The surface of the target covered by this nanobody comprised an exposed β-strand, a neighbouring helix and the loop leading into that helix. The target was a GCN5-related N-acetyltransferase. Structures and changes in binding were computed, and none was checked by measurement.

Target sequence: MNGFNERHTGAVYRETISSFVKDEDDKTVDGILGEIKWGWLYIEGLWIADDVRGSGLGAKLLQQLEAYALSKGVSNVRLETTSFQALDFYVKQGYTVFGQLPDMPPTFTSYFLKKQTGI

Starting nanobody: QVQLQESGGGLVQAGGSLRLSCAASGRTDSIDIMGWFRQAPGKEREFVAAVERSDGRTYNADSVKGRFTISRDNAKNTVSLQMNSLKPEDTAVYYCAALASTDNPLEYRLYWGQGTQVTVSS

Modelled complex:
Amino acid sequence: MNGFNERHTGAVYRETISSFVKDEDDKTVDGILGEIKWGWLYIEGLWIADDVRGSGLGAKLLQQLEAYALSKGVSNVRLETTSFQALDFYVKQGYTVFGQLPDMPPTFTSYFLKKQTGI
Amino acid sequence: QVQLQESGGGLVQAGGSLRLSCAASGRTDSIDIMGWFRQAPGKEREFVAAVERSDGRTYNADSVKGRFTISRDNAKNTVSLQMNSLKPEDTAVYYCAALASTDNPLEYRLYWGQGTQVTVSS
């Protein structure tokens, strides 16, 4: 019950955010999804079509969500990934690994990353 | 919104050079990234090179690093691709692309030019 959380943590600001790249036919070709909750932006997913990968679009989408969250007073960002390619991408964007879990899922390692924006 | 016009394509012998140019018009102040993609017959379109408006940061596909150089003239809203040491594998239609912001702060638009043919003969 959201009312219980509000009474114990105060007024909880929660917002789902997405940002998209659309082509001229108004078709979504890339996207990012996140949620602001308890003063953090959580990156739920980043999707870049194969034929535009490597072009800087993913970085722009991530920067857009970071900037939007910052405009709402939210400067802490976190995410998790099991992909070495995604890990390298986020590290290049200024994220730091703060934890990892082996076999989550089995045969993969989950990496947990964070960044503080606005500094 | 944003219109893109490519120029500079043509036929060149392997080992040769070409310079592609793309002029943007319309709401050019909204453009964040300009760049080049290419599509060879029977293949998917692939990224070649791009440059950011704000800081001039460039991106290059591994297949063209050291041979292709992208540059941007912000005052003229033009991006150029200097292609050196051309190979038959570089034969493709080359498309200019621009990533532009919109009035919605959570939305970008990707605009494409009509394409220019580059043919590298052996």

Numbering is sequential along each chain and follows no antibody scheme. Initially, the binder's CDR3 paired with the target strand at F20 and K22, its framework and CDR2 covered the target loop from D51 to G56, and all three CDRs touched the helix at K60. Each round altered the incumbent, the best design so far.

## Round 1

With the starting design as the baseline, Y59E/L99T lowered predicted affinity. Binder Y59 in CDR2 had rested on target S55 and G56, and L99 in CDR3 against target V21, L57 and K60. The variant had no reliable pose. Lost nonpolar surface was a plausible cause, but the two changes could not be separated.

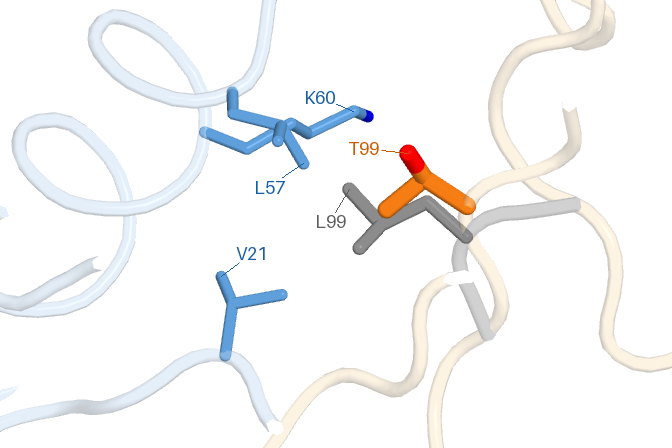
L99T near target V21, L57 and K60, with the old side chain gray, the new one orange and target residues blue. Dashes in these pictures mark polar contacts in a single prediction; the text follows the consensus of the predictions, so the two can differ.

## Round 2

Bearing E107R/Y108A, the binder was predicted to bind far less strongly. In CDR3, E107 had touched target K22 and lain near the like-charged D26. Y108 had paired with the target strand, contacted V21, K60 and L61, and hydrogen-bonded to Q64. No dependable pose emerged. Alanine may have left a cavity between strand and helix, although arginine could also have contributed.

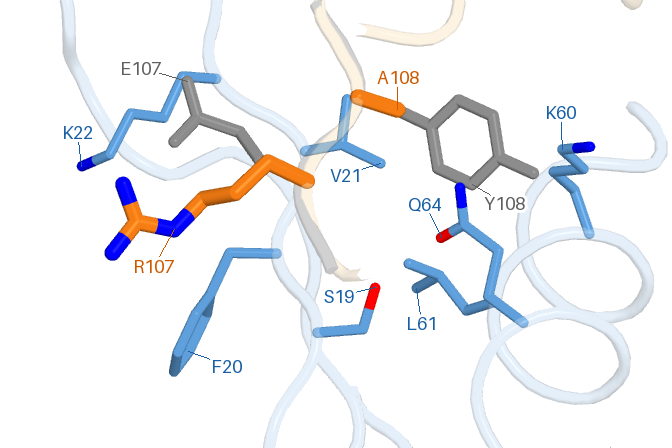
E107R/Y108A with target F20, V21, K22, K60, L61 and Q64.

## Round 3

Under L99W, the modelled interaction was disfavoured. Leucine had fitted against target V21, L57 and K60, whereas tryptophan yielded no trustworthy pose. The larger ring may have been hard to accommodate among the incumbent's surrounding side chains.

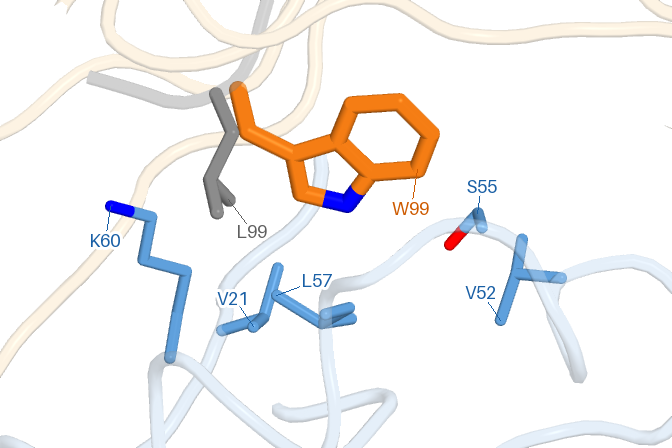
L99W with target V21, V52, S55, L57 and K60.

## Round 4

For P105Q/L106T, computed binding moved in neither direction. Both CDR3 positions kept their backbone hydrogen bonds, 105 to target Q64 and 106 to target S19 and F20. Threonine lost leucine's packing on target I17 and S19, suggesting that the main chain mattered more here.

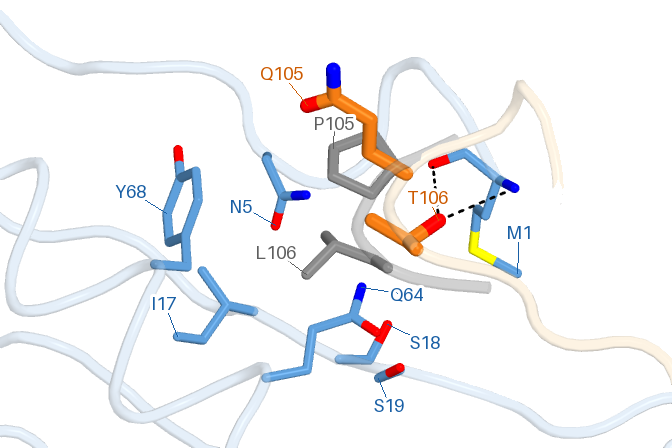
P105Q/L106T near target I17, S19, Q64 and Y68.

## Round 5

Against the incumbent, L106T alone kept predicted affinity near baseline. Threonine still paired with target F20 but lost the packing on I17 and S19 and the bond to S19. Binder W112 gained a backbone hydrogen bond to target E24, possibly offsetting this.

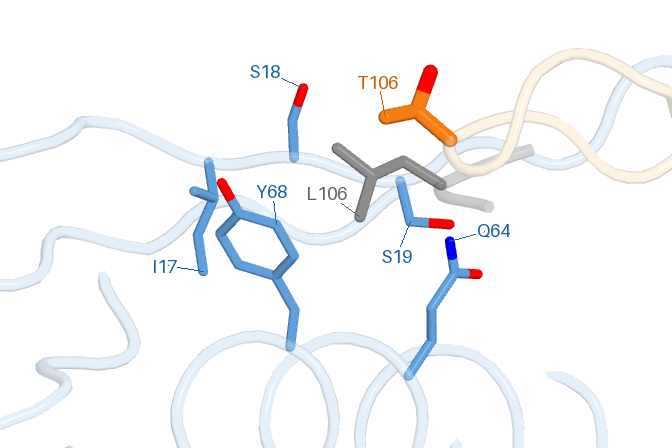
L106T beside target I17, S18 and S19.

## Round 6

Carrying L110N, the binder was expected to bind much less strongly. The only steady contact of this CDR3 leucine had been backbone pairing with target K22, which left the failure to find a convincing pose unexplained. A short polar side chain may have poorly suited the nearby nonpolar target residues.

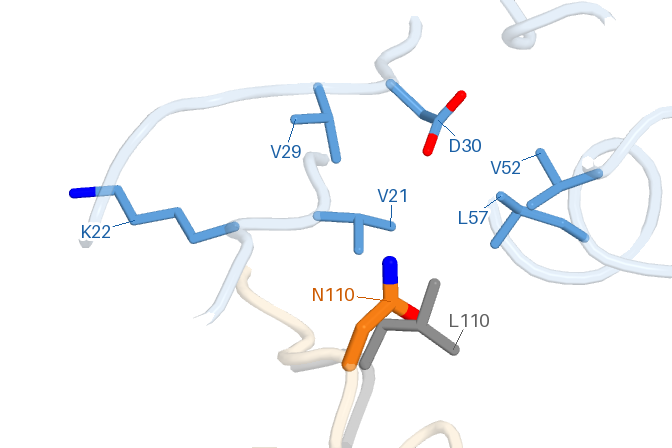
L110N with target V21, K22, V29, V52 and L57.

## Round 7

Under Y59I/L110M, the predicted interaction was essentially unaffected. Isoleucine only grazed target G54 to G56, where tyrosine had packed, and binder I33 lost contact with target G56. Methionine preserved the pairing with target K22 and reached L57, so a gain may have balanced a loss.

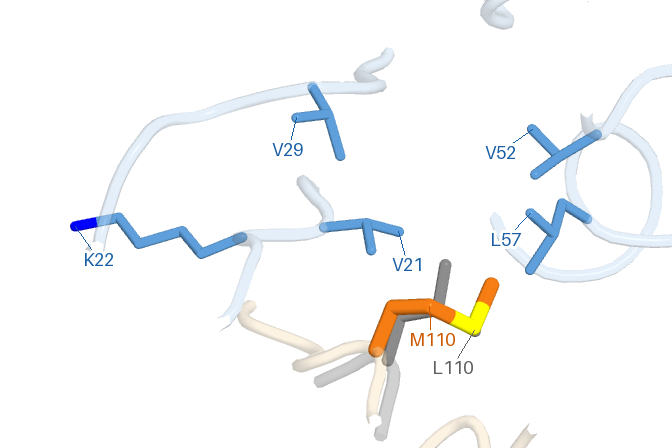
L110M near target V21, K22 and L57.

## Round 8

With E52D/L110R, computed binding went up, and this variant became the incumbent. The shorter acid in CDR2 retained the salt bridge to target K60, which also gained a hydrogen bond from binder S54 but lost contact with binder L99. R110 kept the pairing with target K22, lay against V21 and formed a salt bridge with D30. Arginine's long stem and charged tip plausibly suited this mixed surface, though neither change was tested alone.

Elsewhere, binder W112 bonded to target E24, and binder E107 no longer sat close to target D26.

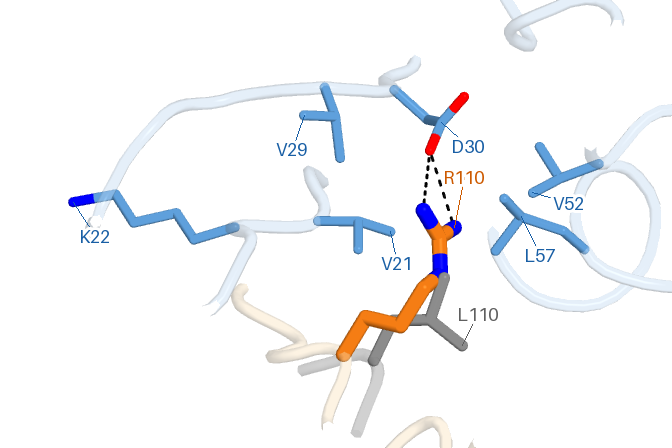
L110R with target V21, K22 and D30.

## Round 9

Relative to the new incumbent, D29S/R57S left predicted affinity about the same. Neither binder position, in CDR1 and CDR2 respectively, touched the target consistently before or after, which probably explained why their charges were dispensable.

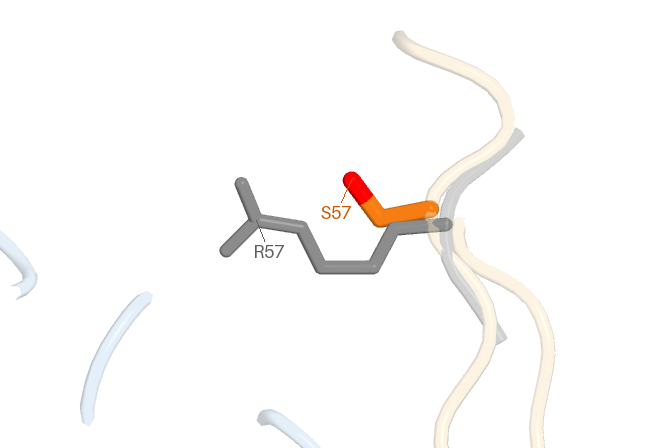
R57S, with no target residue close enough to be drawn.

## Round 10

With L99N/R110S, the binder was modelled as binding far more weakly. L99 had contacted target V21 and L57, while R110 had engaged target V21, K22 and D30. The variant could not be placed with confidence. Two short polar residues probably left the patch around target V21 poorly covered, but their separate effects were unknown.

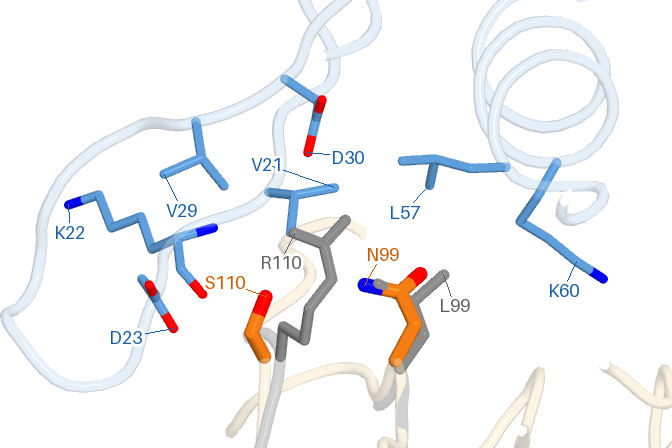
L99N/R110S laid onto the incumbent's pose, near target V21, K22, D30 and L57.

## Round 11

Under A100V/Y108L, the predicted interaction was favoured, and both CDR3 changes were carried forward. Position 100 made no steady target contact with either side chain. L108 kept the strand pairing and the packing on target V21, K60 and Q64, but gave up tyrosine's contact with L61 and hydrogen bond to Q64. Binder L106 gained contact with target L65, and binder R109 with target K22.

The tyrosine hydroxyl thus appeared dispensable. Either change might have helped CDR3 settle against the target.

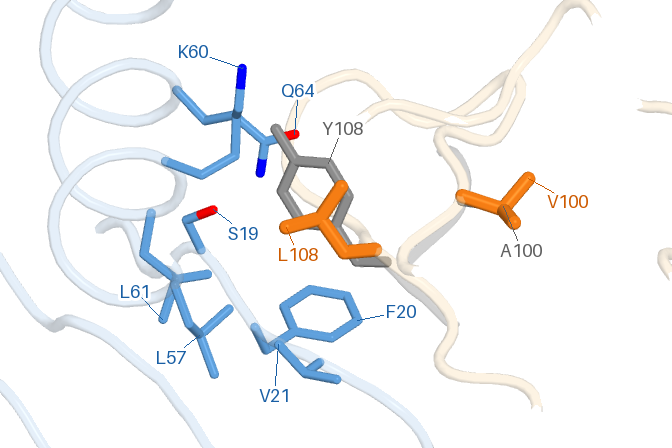
A100V/Y108L with target F20, V21, K60, L61 and Q64.

## Round 12

For L99W on this incumbent, computed binding rose sharply, and the change was kept. Tryptophan retained leucine's contacts with target V21 and L57 and extended to V52, bridging nonpolar residues of strand, helix and loop. Binder A50 gained contact with target S55. Binder I33, F47 and L108 lost contacts with target G56, D51 and K60, respectively.

The same change had been unfavourable in round 3. The intervening changes at binder positions 52, 100, 108 and 110 may have made room for the ring, although none was isolated as the cause.

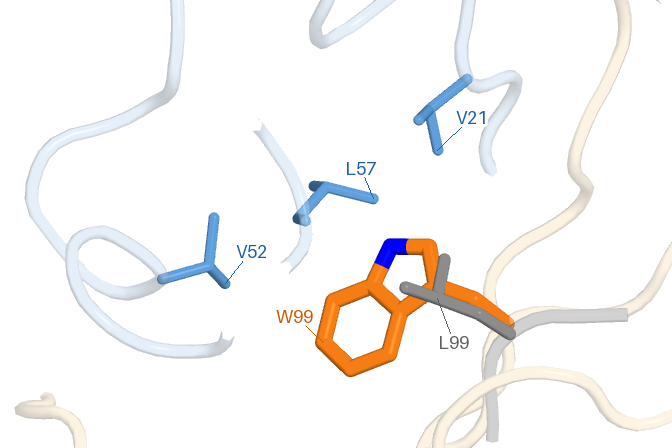
L99W against target V21, V52 and L57.

## Round 13

Compared with the incumbent, P105Y greatly lowered predicted affinity. Proline had only brushed target Q64, and tyrosine packed on target Y68. However, binder F37, L106 and Y111 lost contacts with target D51, L65 and E24, respectively. Since glutamine had been tolerated in round 4, a bulky ring displacing CDR3 seemed likelier than a strict need for proline.

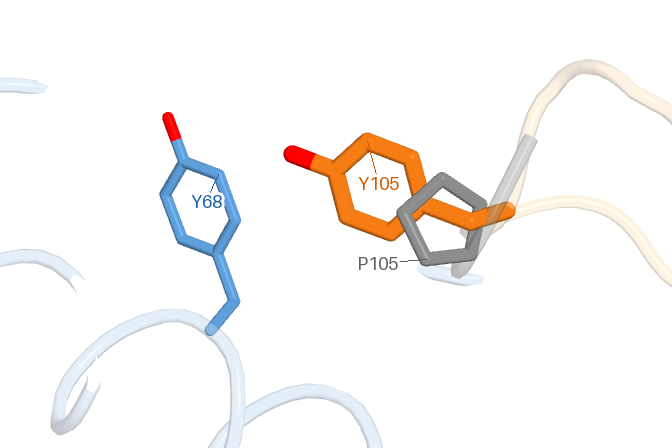
P105Y beside target Y68.

## Round 14

Bearing R110F, the binder was predicted to bind less strongly. In this incumbent, arginine's only steady contact was backbone pairing with target K22, which phenylalanine preserved. Binder W99 gained contact with target S55, but binder W112 lost its bond to target E24. A rigid ring may have fitted less well than a flexible chain.

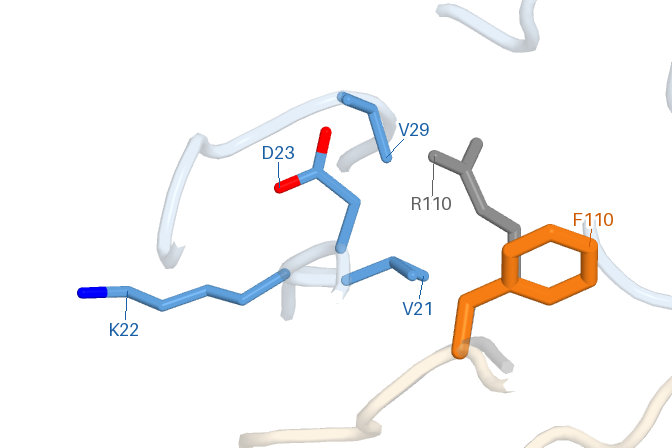
R110F with target V21, K22, D23 and V29.

## Round 15

Under A50P/E107D, the modelled interaction was strongly disfavoured. D107 kept glutamate's packing on target F20 and added a hydrogen bond to its backbone. In CDR2, proline lost alanine's contact with target S55, as did binder Y59, while binder D52 and S54 both released target K60. New contacts, including a salt bridge from binder D32 to target K60, did not compensate. Proline may have distorted CDR2, but its effect was not isolated.

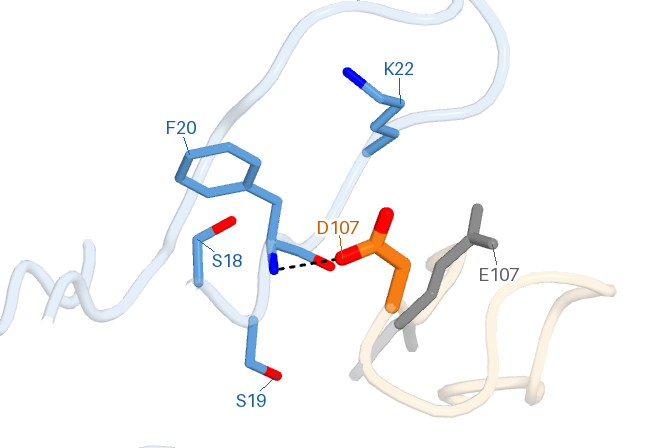
E107D near target S19, F20 and K22.

## Round 16

With E107Y, computed binding went down. Tyrosine lay on target K22, whereas glutamate had lain on F20. Binder L106 replaced L108 against target Q64, binder F47 regained a backbone bond to target D51, and binder W112 lost its bond to target E24. The ring may have shifted CDR3 along the target strand.

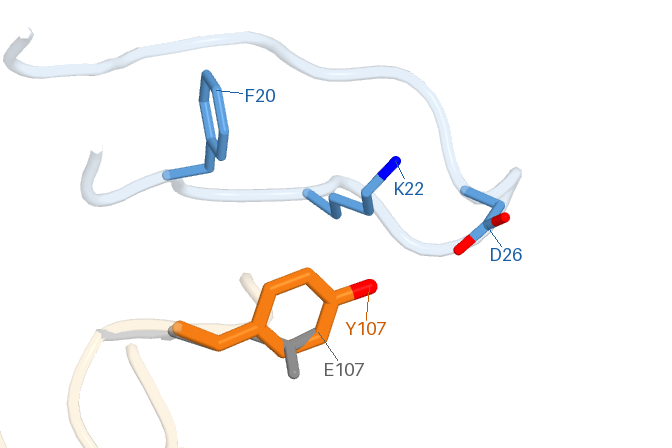
E107Y with target F20, K22 and D26.

## Round 17

With the incumbent as the baseline, D52M left predicted affinity roughly unchanged. Methionine packed on target K60 in place of the salt bridge, and binder S54 lost its hydrogen bond there. Binder D32 formed a salt bridge with that lysine and binder L108 packed against it, which may have compensated.

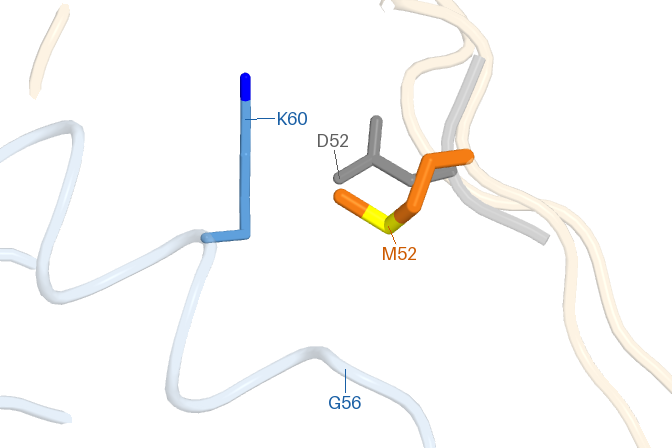
D52M with target G56 and K60.

## Final design and target preferences

The best design was that of round 12, carrying E52D/L99W/A100V/Y108L/L110R. It had a confidently modelled interface and was predicted to bind far better than the starting nanobody.

Final sequence: QVQLQESGGGLVQAGGSLRLSCAASGRTDSIDIMGWFRQAPGKEREFVAAVDRSDGRTYNADSVKGRFTISRDNAKNTVSLQMNSLKPEDTAVYYCAAWVSTDNPLELRRYWGQGTQVTVSS

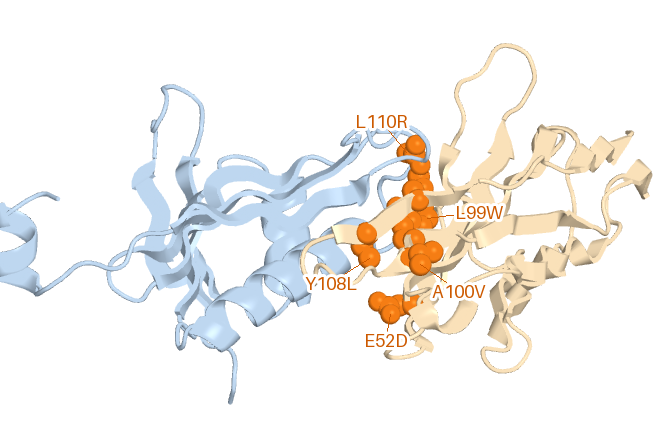
The final complex, with the target pale blue, the binder pale orange and side chains that differ from the start as orange spheres.

The predictions favoured a CDR3 whose backbone paired with target F20 and K22 through positions 106, 108 and 110. They favoured substantial nonpolar side chains over target V21: leucine at 108, and tryptophan at 99 to reach target V52 and L57, though tryptophan helped only after other changes. Position 110 accepted leucine, methionine or arginine, and 106 tolerated threonine.

Around this core, binder F37, F47, A50 and Y59 covered the target loop, while binder R45 and R109 formed salt bridges with target D51 and D26. Target K60 had an acidic partner, apparently supplied equally well by binder position 52 or 32.

The predictions argued against aromatic rings at binder positions 105, 107 and 110, and against asparagine at 110. On the weaker evidence of paired changes, they also discouraged small polar residues at 99, serine at 110, alanine at 108, proline at 50, glutamate at 59, and arginine or aspartate at 107.